# Designing a nanobody against a Rieske protein

The target is a Rieske (2Fe-2S) protein from Sphingomonadales.

Target sequence: MTDYVAAGAADLPPGSSACRTVAGRALIVARAQDGTYHAVANRCSHAALPLDGGRVRGSSIVCPHHGARFDLKSGRVLGPPAHEGIVAYPTRERDGVVEVWLL

Starting nanobody, numbered sequentially like the target: EVQLVESGGGLVQPGGSLRLSCAASGVTSRYSIMGWFRQAPGKGREFVATHRKEGGSDRTNYADSVKGRFTISRDNAGNSVYLQMNSLRAEDTAVYYCLFVKIYGGDPDNLFGYWGQGTQVTVSS

The two are predicted to dock like this:
Amino acid sequence: MTDYVAAGAADLPPGSSACRTVAGRALIVARAQDGTYHAVANRCSHAALPLDGGRVRGSSIVCPHHGARFDLKSGRVLGPPAHEGIVAYPTRERDGVVEVWLL
Amino acid sequence: EVQLVESGGGLVQPGGSLRLSCAASGVTSRYSIMGWFRQAPGKGREFVATHRKEGGSDRTNYADSVKGRFTISRDNAGNSVYLQMNSLRAEDTAVYYCLFVKIYGGDPDNLFGYWGQGTQVTVSS
Repeated sequence: MTDYVAAGAADLPPGSSACRTVAGRALIVARAQDGTYHAVANRCSHAALPLDGGRVRGSSIVCPHHGARFDLKSGRVLGPPAHEGIVAYPTRERDGVVEVWLL
Repeated sequence: EVQLVESGGGLVQPGGSLRLSCAASGVTSRYSIMGWFRQAPGKGREFVATHRKEGGSDRTNYADSVKGRFTISRDNAGNSVYLQMNSLRAEDTAVYYCLFVKIYGGDPDNLFGYWGQGTQVTVSS
């Protein structure tokens, strides 16, 4: 992948997330409490279940199934039950659109 | 858990060179992406270069703004990635982040991704 891809309007409330289809992949687009946009894989590393429906807590997202937590900027796991990070896709906001670099 | 250790940033004059290094620990990298992104103050994280290992073939990609000036390389074990930056310009000033993505079992939905902490590159006279 050599280009950023549009991942929808930059219209999320701070502290929220949505599952969006980006070039045929389901990603979680999240807006941290500080207003920054992030995109992460829609697959929790704990049980391989979707992150869709996860709550944003500050700069992290909480998996709705077993409560695994991940840093939105880095995708790093923040504690059990998960033991591996998830992909945090490079993300930018341009002209009112969230753009994601798909790896 | 994978740890990424970046080094090689610093202050350099325009036209100068730097070599960034990033070492990943705790991984095997048969199918993986390593690369570099950068972030200047007030801007989003910007693609610089990637190196993909795909089971015996390798592929590199560069942002247009760095082609011909920057070269990405990776050691034979695939656990370290390097960025040779030549002919540096003021607009190359940024924090440079190392990226590592492991593709588990060849499944495009089973990705594990890691970012380094960043290393500052400043191009100023």

All structures and binding effects here come from computer prediction rather than measurement.

## 1. E54S/G113S

Would you expect E54S/G113S to push predicted affinity up or down? Up, and this variant becomes the best design so far.

In the binder's CDR3 loop, Gly113 only grazes the target. Ser113 rests against target Val87 and hydrogen-bonds to the backbone of Ala88. Position 54, in CDR2, makes no lasting contact with either side chain. Elsewhere, binder Arg45, Phe47 and Tyr97 gain contacts with target Thr91, Tyr4 and Lys73, respectively, while binder Leu99 leaves target Leu103 and binder Phe112 leaves target Ser45. Ser113 is the likelier contributor, but the replacements are not tested separately.

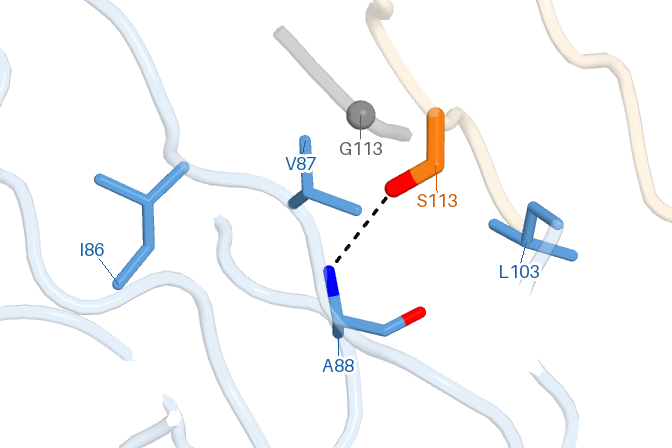
G113S near target Ile86, Val87, Ala88 and Leu103, with the old side chain gray, the new one orange and target residues blue. Only one of the repeated predictions is pictured each time, with dashes for its possible hydrogen bonds; the text counts only contacts that most of the models share.

## 2. G105D/L111P

Does G105D/L111P affect how the binder is modelled to bind? It seems to: binding weakens sharply, and the variant is dropped.

Both positions lie in CDR3. Gly105 has no stable contact, whereas Leu111 lies against the hydrophobic target residues Val87 and Leu103. The variant cannot be placed reliably on the target. Losing the leucine is the natural suspect, though this pair cannot establish that.

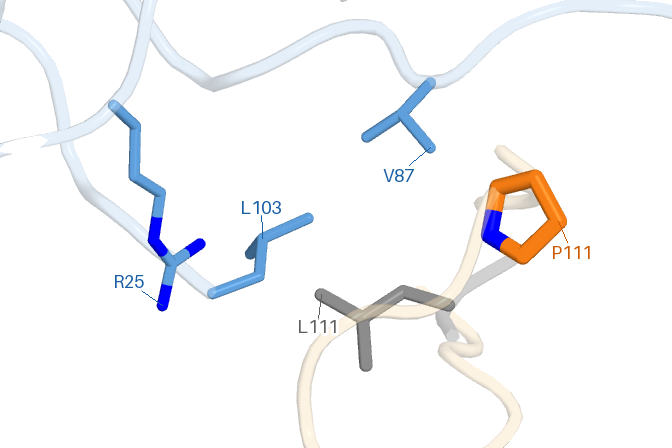
L111P, overlaid on the earlier design's pose, near target Arg25, Val87 and Leu103.

## 3. S29F/L111P/F112L

Does S29F/L111P/F112L bring stronger predicted binding than the best design so far? No, binding is far weaker, and none of it is kept.

Binder Ser29, in CDR1, has no regular target partner, and Phe112 only brushes target Glu84 and Val87. Again no dependable binding arrangement emerges. The replacement shared with the previous variant is Pro111, which adds to the suspicion.

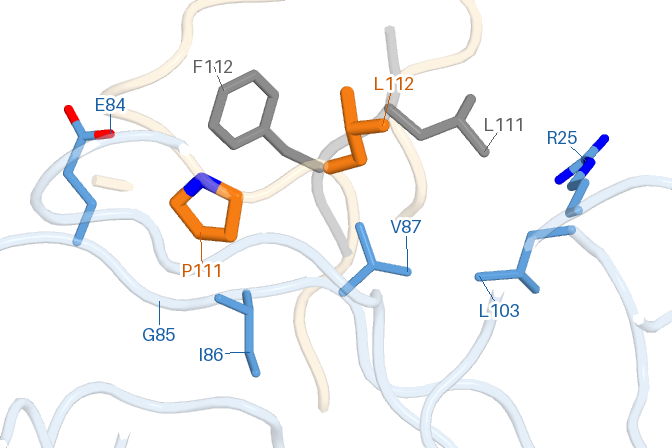
L111P/F112L, overlaid on the earlier design's pose, near target Glu84, Val87 and Leu103.

## 4. D58S

Hypothetically, would D58S make computed binding worse or better? Better, so Ser58 is carried forward.

Neither aspartate nor serine at this CDR2 position holds a contact with the target. The only new feature puts binder Arg45 near target Lys73, a pairing of positive charges that should hardly help. The contacts do not explain this gain.

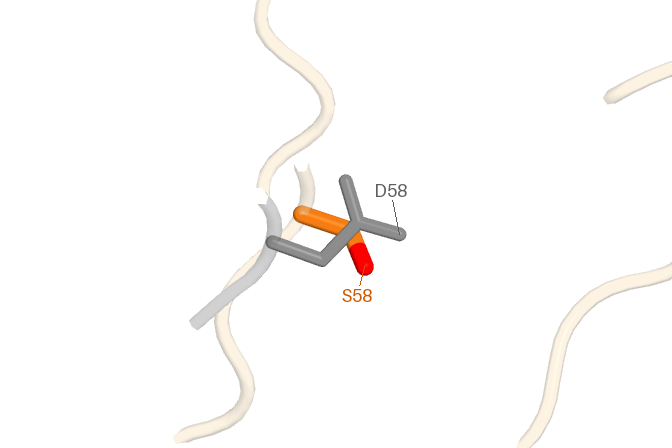
D58S, with no target residue close enough to be drawn.

## 5. L111P

In your opinion, does L111P alone move predicted affinity up or down? Far down, and Leu111 stays.

Binder Leu111 sits against target Val87, and with proline there the model finds no convincing complex. This replacement alone is enough to account for the losses in variants 2 and 3. Proline reaches less far than leucine, restricts the backbone and lacks an amide hydrogen, so it probably compromises both the hydrophobic contact and the shape of the loop.

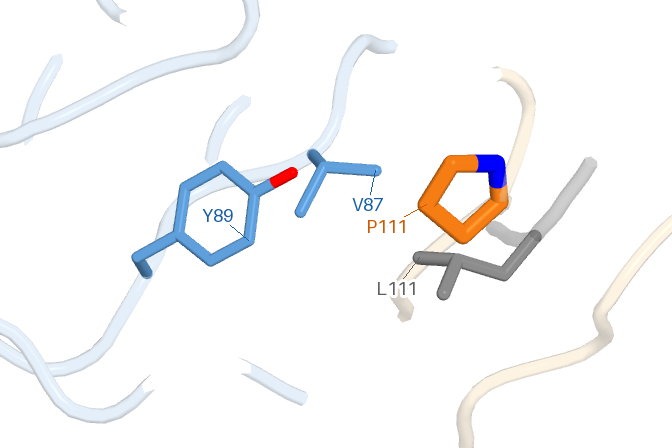
L111P near target Val87 and Tyr89.

## 6. R52T

Can you tell whether R52T affects predicted binding? It doesn't appear to, and Arg52 is retained.

Arg52, in the binder's CDR2, merely skims target Thr2 and Leu103. The shorter, uncharged threonine keeps no steady contact, and binder Arg45 is no longer close to target Lys73. The long, positive side chain apparently contributes little here.

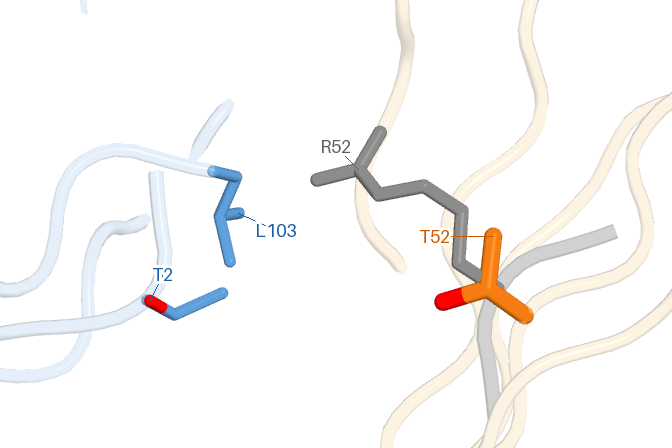
R52T near target Thr2 and Leu103.

## 7. L111P/F112L

Is L111P/F112L expected to bind more strongly than the best design so far? No, much more weakly, and it is set aside.

Beforehand, binder Leu111 meets target Val87, while Phe112 lightly touches Glu84, Gly85 and Val87. Afterwards, the binder has no reliable position. Leu112 does not rescue Pro111, and any effect of its own is hidden.

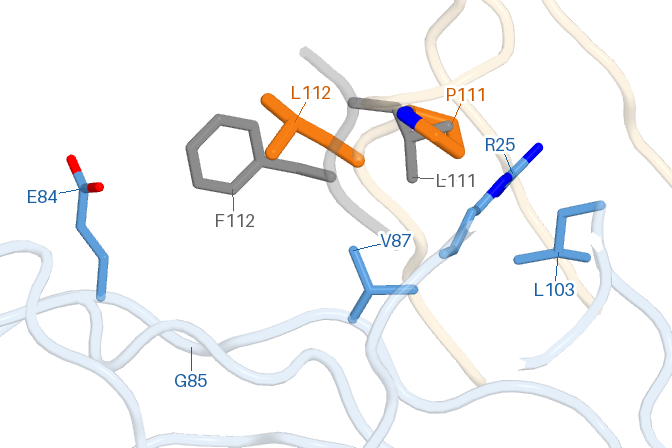
L111P/F112L near target Glu84, Gly85, Val87 and Leu103.

## 8. G105D/D109H/S113T

Would G105D/D109H/S113T make the modelled binding worse or better? Better, and all three CDR3 replacements are kept.

Binder Asp105 has no lasting contact, and His109 grazes target Arg25 just as Asp109 did. Thr113 preserves serine's contact with target Val87 and its hydrogen bond to the Ala88 backbone. The visible change is at binder Phe112, which settles against target Gly85, Ile86 and Val87. The loop may be better seated, but no single replacement can take the credit.

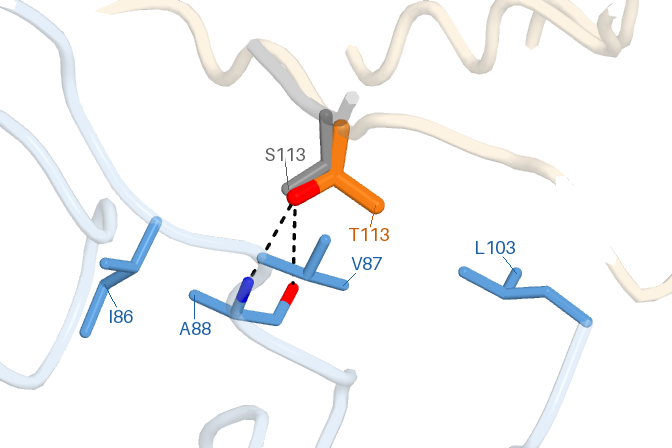
S113T near target Ile86, Val87, Ala88 and Leu103.

## 9. T113S

Which way do you think T113S pushes predicted affinity? Neither direction, it seems, so Thr113 remains.

Both small hydroxyl-bearing residues touch target Val87 and bond to the Ala88 backbone. Binder Arg45 picks up target Pro90, and binder Leu111 regains Leu103, without a clear benefit. Threonine's extra methyl group looks dispensable, suggesting that the preceding gain owes more to Asp105, His109 or both.

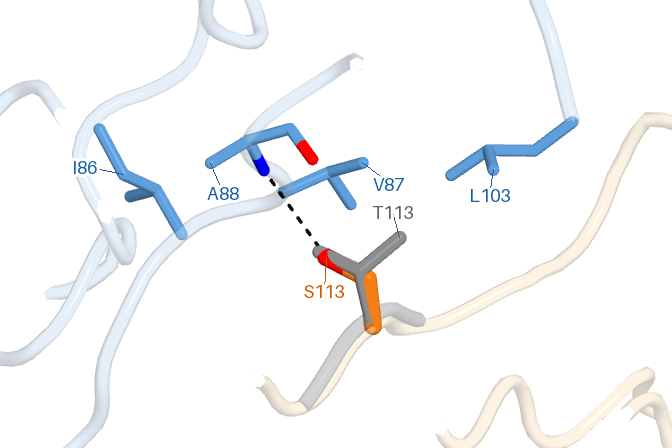
T113S near target Ile86, Val87, Ala88 and Leu103.

## 10. H109D/L111P

Does H109D/L111P change predicted binding? It seems to: binding weakens greatly, and the variant is discarded.

Binder His109 has only a glancing contact with target Arg25, while Leu111 leans on Val87. The variant yields no trustworthy placement. Aspartate at 109 was compatible with earlier modelled complexes, so proline is again the probable cause.

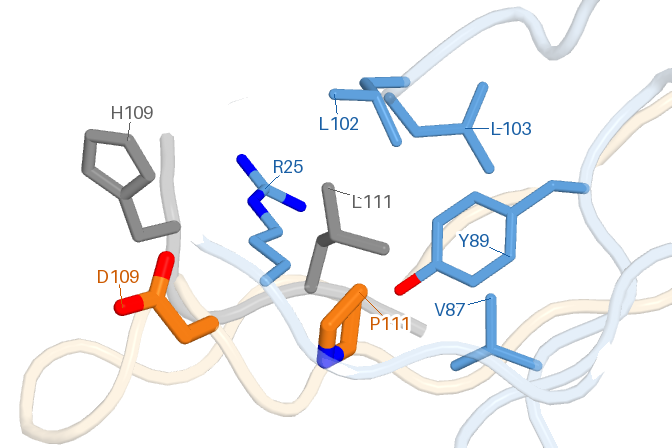
H109D/L111P near target Arg25, Val87 and Leu103.

## 11. L111F

Does L111F produce stronger computed binding than the best design so far? No, binding is far weaker, and leucine is kept.

Phenylalanine is hydrophobic, like the leucine that contacts target Val87, yet the model cannot settle on a bound arrangement. A broad, rigid ring may not fit where a branched aliphatic chain does. Together with proline, this suggests that binder position 111 needs a particular shape as well as hydrophobicity.

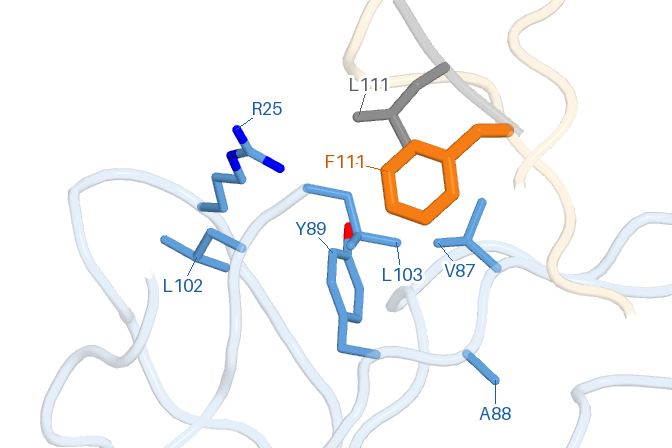
L111F near target Arg25, Val87, Tyr89 and Leu103.

## 12. I33E/F112L/T113S

Suppose the binder carries I33E/F112L/T113S: is predicted binding worse or better? Better, and this becomes the best design so far.

Binder position 33, in CDR1, has no steady contact before or after. Leu112 only brushes target Gly85 and Val87, giving up phenylalanine's closer fit, while Ser113 maintains the contacts with Val87 and Ala88. Binder Arg45 gains target Pro90 and binder Leu111 gains Leu103, but T113S alone does that without a clear improvement. Glu33, Leu112 or the combination presumably matters, in a way the contacts leave unexplained.

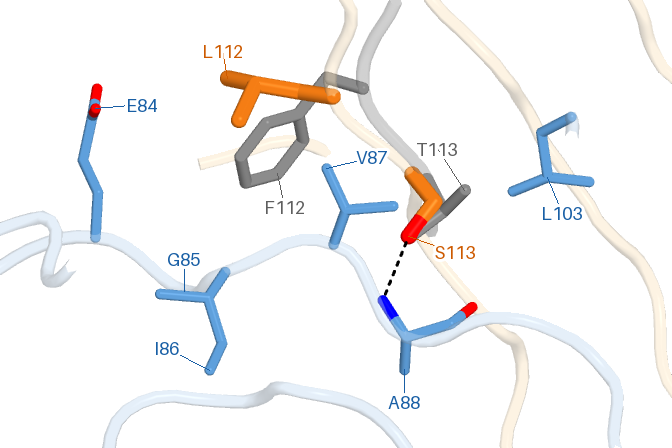
F112L/T113S near target Gly85, Ile86, Val87 and Ala88.

## 13. L111I/L112N

What is your guess for L111I/L112N: does predicted affinity go up or down? Up, and both replacements are carried forward.

Binder Ile111 covers target Val87 and Leu103 as leucine did, fitting the idea that this patch suits a branched aliphatic chain. Asn112 makes only light contact with target Gly85, Ile86 and Val87. A polar residue may be comfortable in such a loosely engaged position. The contacts change little and do not reveal which replacement helps.

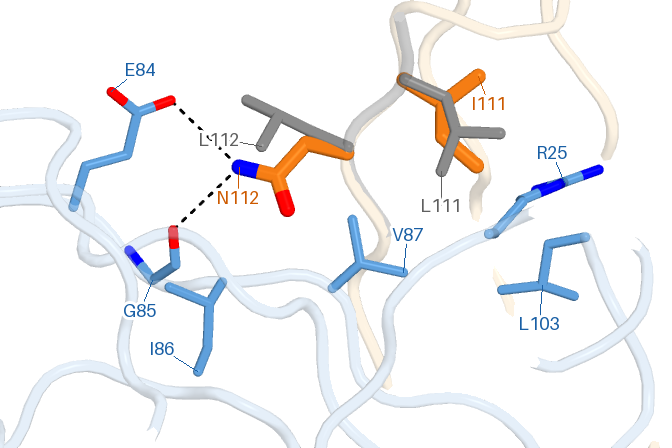
L111I/L112N near target Gly85, Ile86, Val87 and Leu103.

## 14. V101L/N112I/S113F

Would you say V101L/N112I/S113F affects modelled binding? It seems to: binding falls steeply, and the variant is rejected.

In the binder's CDR3, Val101 touches target Leu103, Asn112 skims Gly85 to Val87, and Ser113 contacts Val87 and bonds to the Ala88 backbone. With the replacements, no credible complex is found. Phenylalanine at 113 lacks a hydroxyl and may be too bulky so near the target backbone, although the other replacements could also contribute.

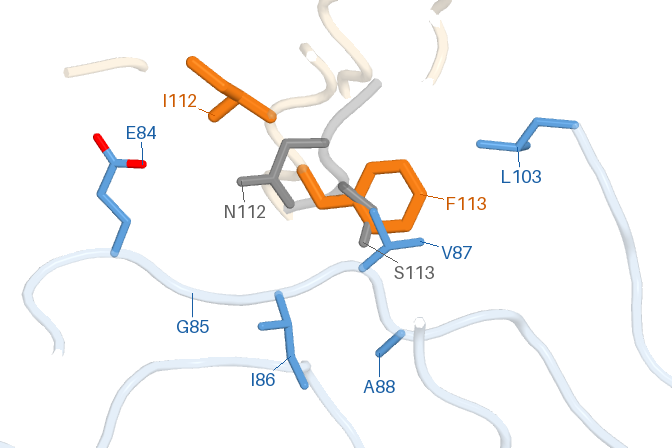
N112I/S113F near target Gly85, Ile86, Val87 and Ala88.

## 15. Y114K

Does Y114K bring about stronger predicted binding than the best design so far? No, binding weakens, and Tyr114 stays.

This CDR3 tyrosine has no persistent target contact, and lysine only grazes target Gly85. The losses occur at its neighbours: binder Ser113 leaves target Val87, and binder Trp115 loses a backbone hydrogen bond with target Arg76. The aromatic ring may support this stretch of the binder better than a flexible, charged chain can.

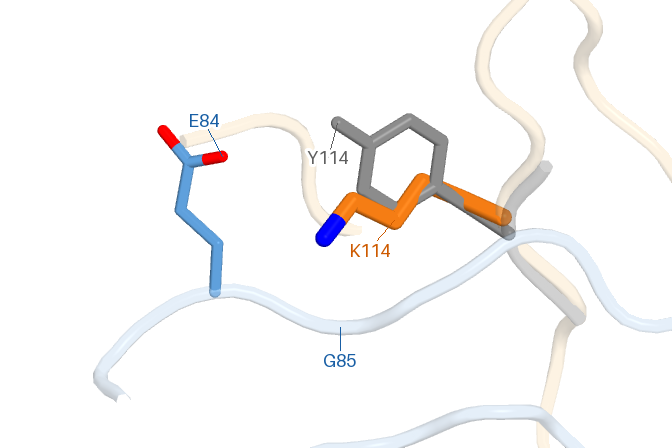
Y114K near target Glu84 and Gly85.

## 16. I111L/N112E/S113F

Hypothetically, would I111L/N112E/S113F leave predicted binding worse or better? Much worse, so the variant is not kept.

Binder Ile111 and Ser113 engage the target around Val87, with Asn112 loosely alongside, but the variant has no well-defined position. Leucine at 111 served in earlier designs, making it an unlikely cause. Phe113 is shared with variant 14 and is the leading suspect, though Glu112 might also be repelled by nearby target Glu84.

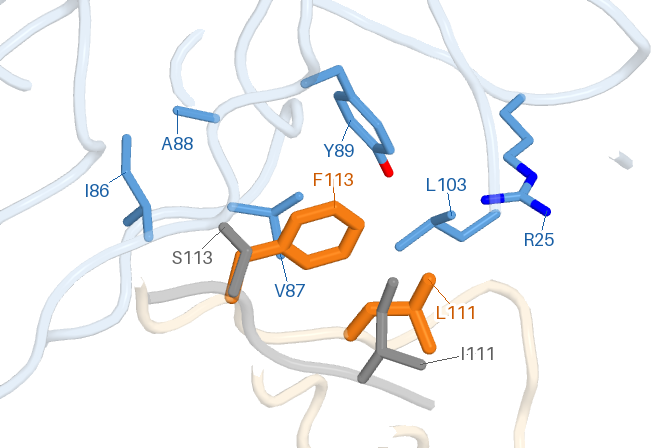
I111L/S113F near target Ile86, Val87, Ala88 and Leu103.

## 17. Y114F

Do you expect Y114F to push computed affinity up or down? Neither, it seems, and tyrosine is retained.

Neither ring holds a contact with the target. Binder Asn112 gains a hydrogen bond to the backbone of target Val87, with no clear benefit. Set beside the lysine result, this suggests that the ring at 114 matters more than its hydroxyl.

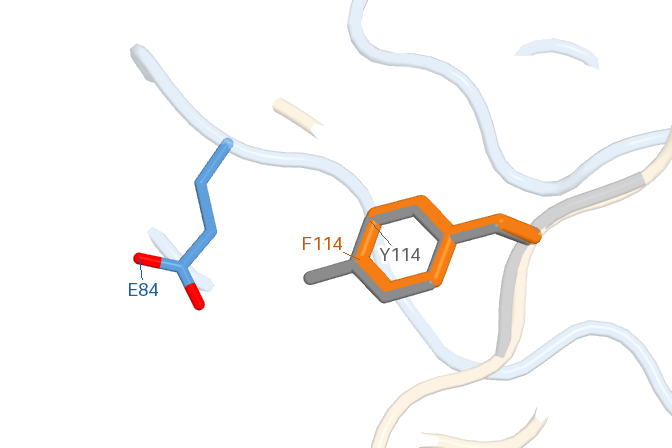
Y114F near target Glu84.

## What this target wants from a binder

The best design overall is variant 13, predicted to bind far better than the start, with a confidently modelled interface. It carries I33E/E54S/D58S/G105D/D109H/L111I/F112N/G113S.

Final sequence: EVQLVESGGGLVQPGGSLRLSCAASGVTSRYSEMGWFRQAPGKGREFVATHRKSGGSSRTNYADSVKGRFTISRDNAGNSVYLQMNSLRAEDTAVYYCLFVKIYDGDPHNINSYWGQGTQVTVSS

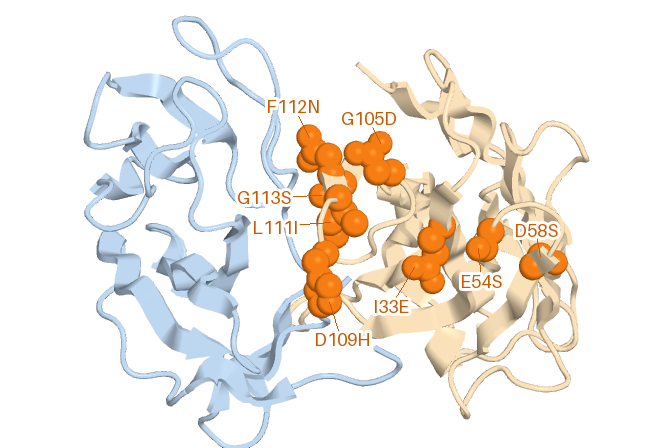
The whole final complex, with the target pale blue, the binder pale orange and side chains that differ from the start as orange spheres.

The predictions favor a CDR3 that covers target Val87 and Leu103. Binder position 111 suits isoleucine or leucine, with Leu99 and Val101 also meeting target Leu103. Position 113 suits serine or threonine, small enough to sit by target Val87 and bond to the Ala88 backbone. Position 112 accepts aromatic, aliphatic or neutral polar residues, while 114 appears to prefer an aromatic ring.

Unchanged framework residues carry the rest of the modelled interface. Binder Phe37 and Phe47 lie against target Trp101, and binder Phe37, Arg45 and Trp115 meet target Pro90. Binder Trp115 also bonds to target Arg76 and Ala88, and Arg45 to target Tyr4, Lys73 and Thr91. Binder Tyr97 engages target Lys73, and binder Glu46 forms a salt bridge with target Arg92.

The predictions argue against proline or phenylalanine at binder position 111, lysine at 114 and, less certainly, phenylalanine at 113. As D58S shows, they can also favor replacements that make no steady contact with the target.